# Reading a nanobody interface against a Rieske domain

The target is a cyanobacterial Rieske (2Fe-2S) domain-containing protein: MRRRTFLSWAGFGWMMSRIPAALTAFLAACTGQQRSATGLETVGTIADLDAKGILQTESPAPILVIRNPTDPKTLIAVNSTCTHQGCLVAWNAERKSFVCPCHGAAYAADGSVQKEPATKALTTYPVQVDGQNVQVKLG

The starting binder is a 117-residue nanobody: QVQLVESGGGLVQAGGSLRLSCAASGITFSEYIMAWYRQDPGKQRALVARIGRLGSTKYDDSVKGRFTISRDNAKNTVHLQMNSLKPEDTAVYYCNALTQVNALNYWGQGTQVTVSS

Residues are numbered sequentially along each chain, without an antibody numbering scheme. All structures and binding changes here come from a computational model's assessment of predicted interfaces, and none is measured.

The site spans the target's strand residues Gln56, Leu64 and Ala90 to Asn92, along with loops bearing Glu58, Gly86 to Val89 and Pro101 to His103. At the start, the nanobody's CDR2 lies along Glu58, its CDR3 reaches from Gln56 to Pro101, and its framework meets Cys87, Cys102 and His103. Each candidate makes one change to the working design, the best so far, and is compared with it.

## 1. R50Y

What happens when the binder's Arg50, in CDR2, becomes tyrosine?

Prediction: The change is predicted to strengthen binding. Both side chains rest against the target's Leu88, but an uncharged aromatic ring is plausibly a better neighbor for leucine than a charged arginine. The binder's Lys58 also gains a hydrogen bond to the backbone of target Gly86. R50Y enters the working design.

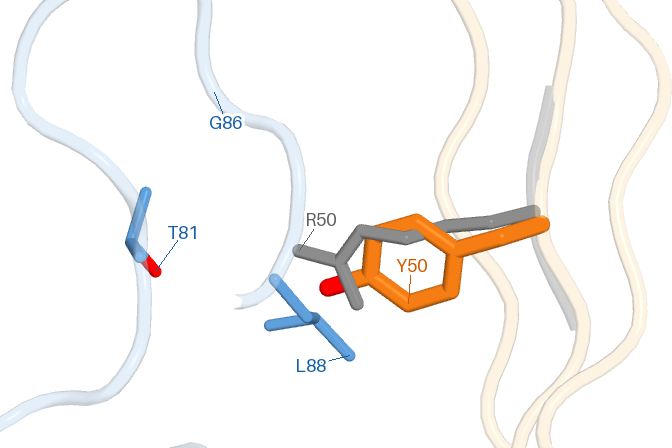
R50Y near target Thr81, Gly86 and Leu88, with the old side chain in gray, the new one in orange and target residues in blue. Throughout, dashed lines are the polar contacts of just the one model drawn; some don't hold up in repeat predictions, and the text doesn't count them.

## 2. L54M

How does methionine compare with the binder's Leu54 in CDR2?

Prediction: The change is predicted to be neutral. Either residue lies against target Glu58 and hydrogen-bonds to it through the binder's backbone, an interaction that needs no particular side chain. Leu54 stays.

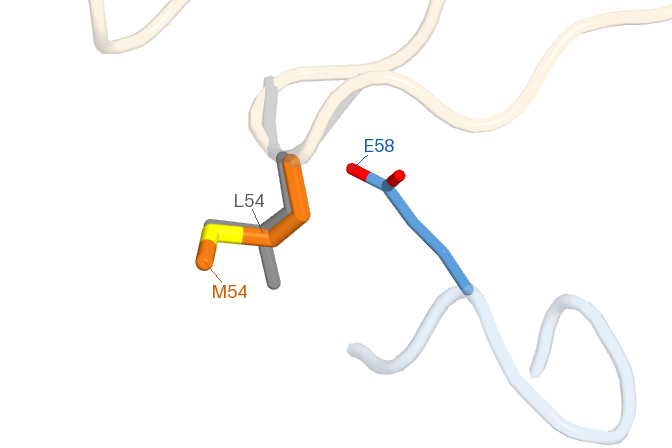
L54M beside target Glu58.

## 3. T99Y

What follows from replacing the binder's Thr99, in CDR3, with tyrosine?

Prediction: This candidate ranks higher. Threonine only grazes target Ala90, and tyrosine only grazes Ala90 and Lys52, so direct contact explains little. Elsewhere, the binder's Glu31 forms a salt bridge with target Lys52 and its Val101 settles against that lysine, while its Gln100 loses a hydrogen bond to target Ser80. The benefit may therefore be indirect. T99Y joins R50Y in the working design.

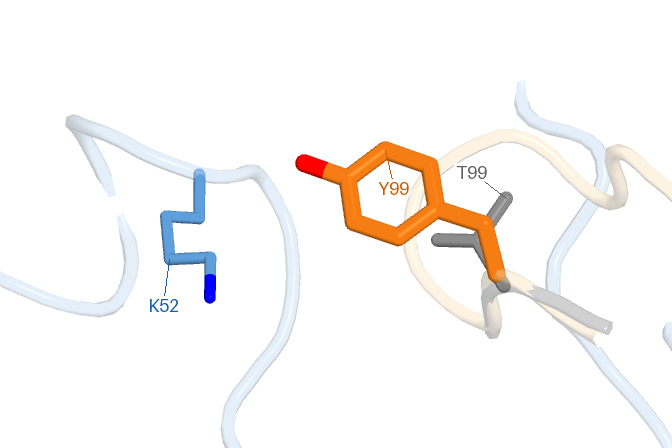
T99Y with target Lys52.

## 4. L98V

What is the effect of shortening the binder's Leu98, in CDR3, to valine?

Prediction: The candidate ranks about level with the working design. Leucine touches target Leu88, Ala90 and Pro101, whereas valine reaches only Pro101. The contacts do not explain why this loss costs so little. Leu98 is retained.

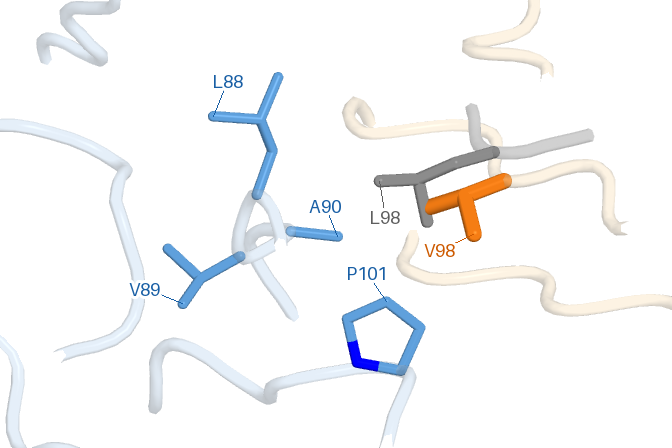
L98V among target Leu88, Val89, Ala90 and Pro101.

## 5. G52A

How does the design respond when the binder's Gly52, in CDR2, becomes alanine?

Prediction: Modelled binding is essentially unchanged. The added methyl group turns a glancing contact with target Glu58 into a fuller one, while the binder's Leu98 loses touch with target Leu88. These differences may cancel, or both may be minor. Gly52 stays.

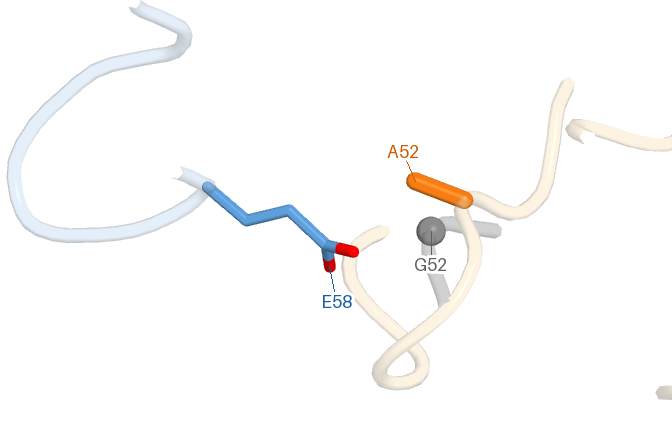
G52A next to target Glu58.

## 6. Y50E

What happens when glutamate replaces the binder's Tyr50 in CDR2?

Prediction: The change is predicted to weaken binding. Glutamate still meets target Leu88, and the binder's Lys58 now rests against target Gly86. The binder's Leu98 loses contact with Leu88, though that also happens in candidates 4 and 5 without a clear penalty. Since tyrosine outranks both arginine and glutamate, the likelier reason is that this hydrophobic spot prefers an uncharged ring to a charge of either sign. Tyr50 is kept.

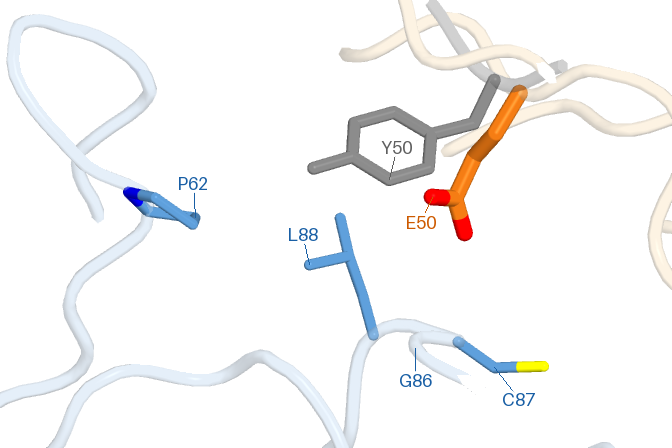
Y50E near target Pro62, Gly86, Cys87 and Leu88.

## 7. N105T

How does threonine fare in place of the binder's Asn105 in CDR3?

Prediction: The change is predicted to be neutral. In the working design, asparagine just brushes target Pro101. Threonine, which carries a methyl group, sits more fully against the proline, but the extra contact appears to be worth little. Asn105 remains.

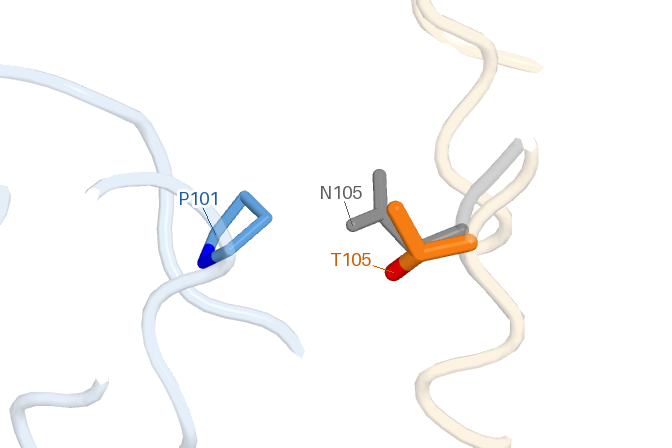
N105T beside target Pro101.

## 8. N105S

What if the binder's Asn105 becomes serine instead?

Prediction: The ranking hardly moves. Serine, like asparagine, makes only slight contact with target Pro101. Together with the threonine result, this suggests a peripheral position where small polar residues are interchangeable. The working design keeps Asn105.

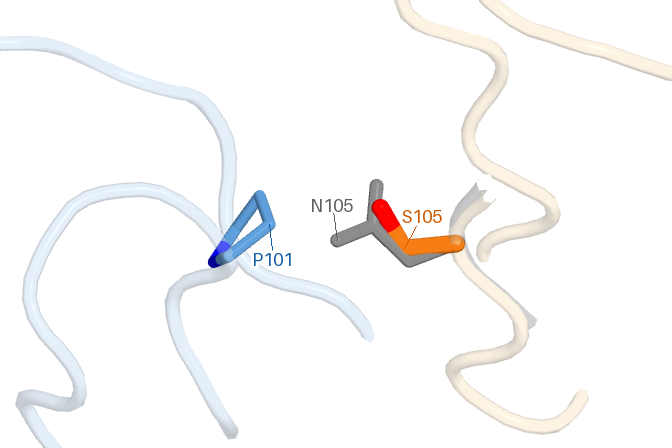
N105S beside target Pro101.

## 9. Y99F

What comes of changing the binder's Tyr99, in CDR3, to phenylalanine?

Prediction: The complex is predicted to be about as stable as before. Removing the hydroxyl ends the faint contact with target Lys52 and leaves the one with Ala90. Tyrosine's advantage over threonine therefore probably comes from the ring or its bulk, with little owed to the hydroxyl. Tyr99 stays.

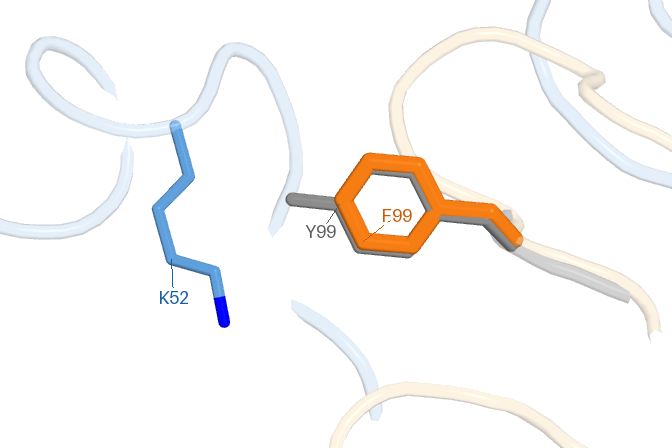
Y99F with target Lys52.

## 10. S56R

How does arginine compare with the binder's Ser56 in CDR2?

Prediction: The two designs rank about equally. Serine touches target Glu58 and hydrogen-bonds to it through both backbone and side chain. Arginine keeps the contact and the backbone bond, directs its side-chain bond to the glutamate's backbone, and reaches target Pro62. Despite the opposite charges, no salt bridge appears, which may be why nothing is gained. Ser56 is retained.

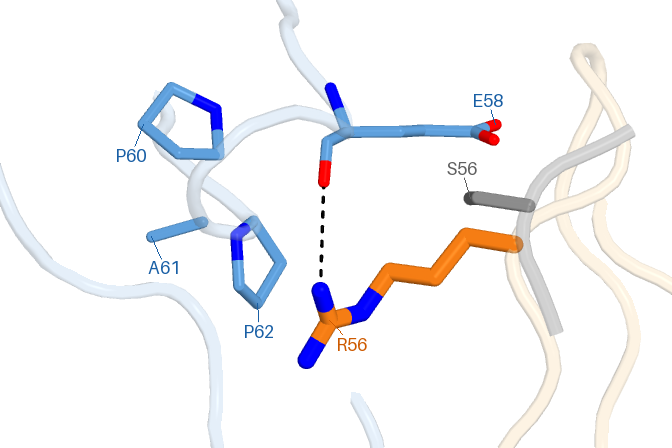
S56R alongside target Glu58, Pro60, Ala61 and Pro62.

## 11. L54I

What is the effect of exchanging the binder's Leu54, in CDR2, for isoleucine?

Prediction: This change is predicted to be neutral. The branch moves closer to the main chain, yet the backbone hydrogen bond and the contact with target Glu58 persist. Leucine, methionine and isoleucine all seem to serve, so side-chain shape apparently matters little here. Leu54 stays.

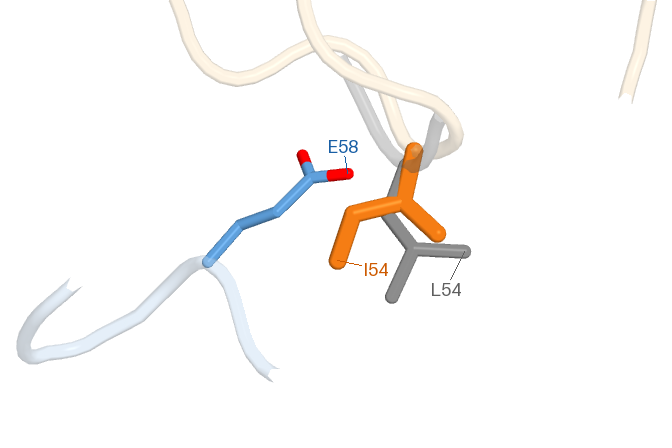
L54I beside target Glu58.

## 12. A103Y

What happens when the binder's Ala103, in CDR3, becomes tyrosine?

Prediction: Computed binding stays much the same. Alanine touches target Ala90 and Asn92 and shares a backbone hydrogen bond with Trp91. Tyrosine preserves all this and extends to target Val99 and Pro101, while the binder's Asn102 gains a hydrogen bond to the backbone of target Ala93. There is room for the ring, but the contacts do not explain why it brings no benefit. Ala103 remains.

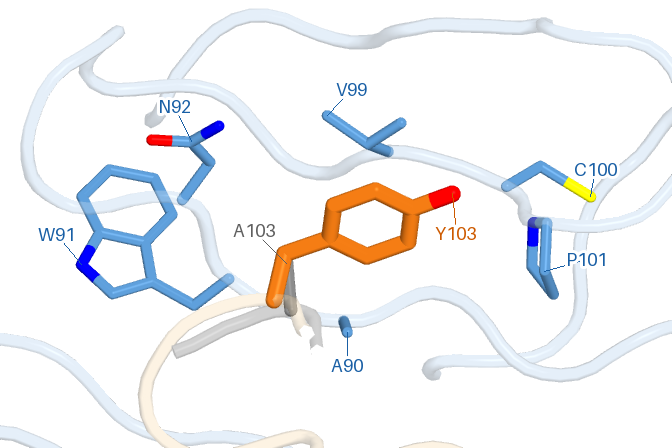
A103Y near target Ala90, Trp91, Asn92, Val99 and Pro101.

## 13. Q100L

How does leucine fare in place of the binder's Gln100 in CDR3?

Prediction: The change is predicted to weaken binding sharply. Glutamine's side chain hydrogen-bonds to target Gln56 and the Val89 backbone while lying against Leu64 and Ala90. Leucine touches Gln56 and Ala90 and keeps the backbone bond with target Trp91, but loses the side-chain bonds and the Leu64 contact.

The binder's Arg53, Val101 and Ala103 also lose close contact with target Gln56, Lys52 and Asn92, respectively, although its Asn102 gains a backbone bond with Trp91. Similar bulk apparently cannot replace the amide. Gln100 is kept.

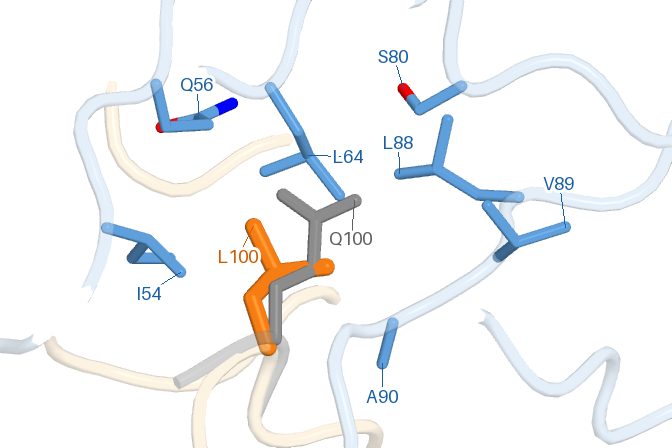
Q100L among target Gln56, Leu64, Val89 and Ala90.

## 14. Q100G

What follows when the binder's Gln100 becomes glycine?

Prediction: This candidate ranks far lower. Of glutamine's contacts, only the backbone bond with target Trp91 survives, and the nanobody sits differently on the target. The binder's Arg45 loses its bond to target His103. Its Arg53 switches from the side chain of target Gln56 to that residue's backbone and moves away from the like-charged Lys52, which the binder's Tyr99 now leans on. The glutamine side chain seems to help fix the whole binder in place, and it stays.

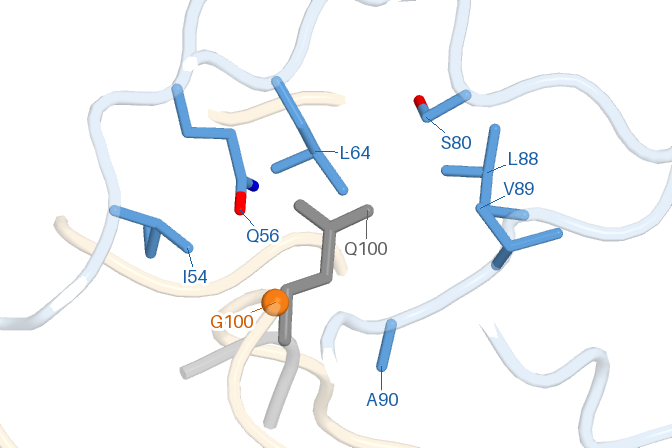
Q100G among target Gln56, Leu64, Val89 and Ala90.

## 15. Q100P

What is the effect of proline at the binder's position 100?

Prediction: The change is predicted to destabilize the complex greatly. Proline touches target Gln56 and retains the backbone bond with Trp91, but loses glutamine's side-chain hydrogen bonds and its contacts with Leu64 and Ala90. The binder's Arg53 draws away from target Gln56 and Lys52, and its Val101 leaves Lys52. Leucine, glycine and proline all lack the amide, making its loss the simplest shared explanation. Gln100 remains.

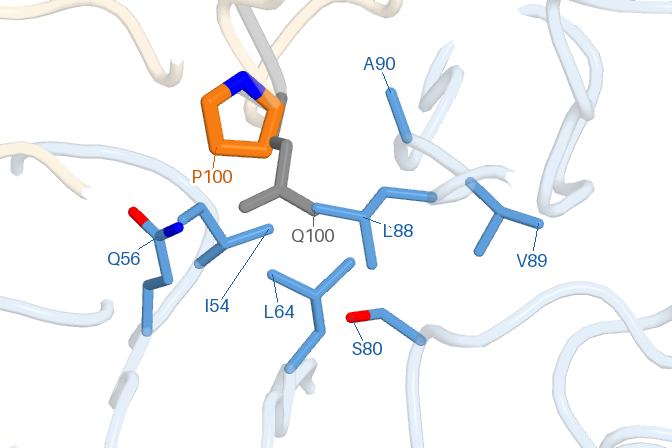
Q100P among target Gln56, Leu64, Val89 and Ala90.

## What this target wants from a binder

The best design is candidate 3, which carries R50Y and T99Y and is predicted to bind more strongly than the start: QVQLVESGGGLVQAGGSLRLSCAASGITFSEYIMAWYRQDPGKQRALVAYIGRLGSTKYDDSVKGRFTISRDNAKNTVHLQMNSLKPEDTAVYYCNALYQVNALNYWGQGTQVTVSS

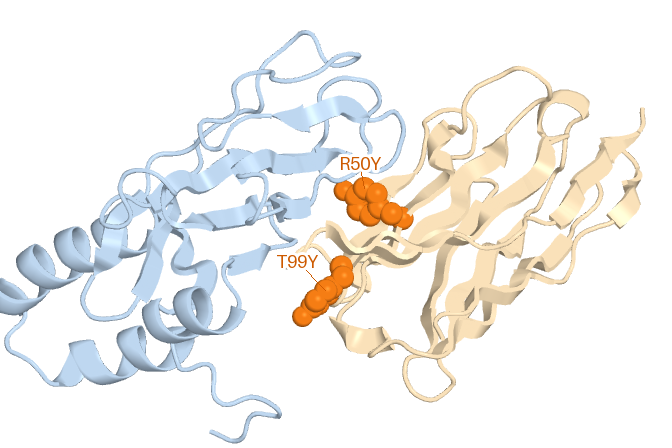
The final complex, with the target in pale blue, the binder in pale orange and the side chains that differ from the start as orange spheres.

The model is confident in this interface, though real binding is unknown. Above all, the predictions favor glutamine at binder position 100, where its amide bonds to target Gln56 and the Val89 backbone. They also favor an uncharged aromatic side chain at binder position 50, against target Leu88. At binder position 99, tyrosine and phenylalanine do about equally well, and tyrosine's gain comes with a salt bridge between binder Glu31 and target Lys52.

Backbone hydrogen bonds from CDR2 to target Glu58 and from CDR3 to target Trp91 support the interface. So do the framework contacts with target Cys87, Cys102 and His103, though no candidate changes those binder residues. Binder positions 52, 54, 56, 98, 103 and 105 tolerate the substitutions tried without a predicted gain, even where contact grows. The predictions argue against a charge at binder position 50 and, most strongly, against giving up the amide of Gln100.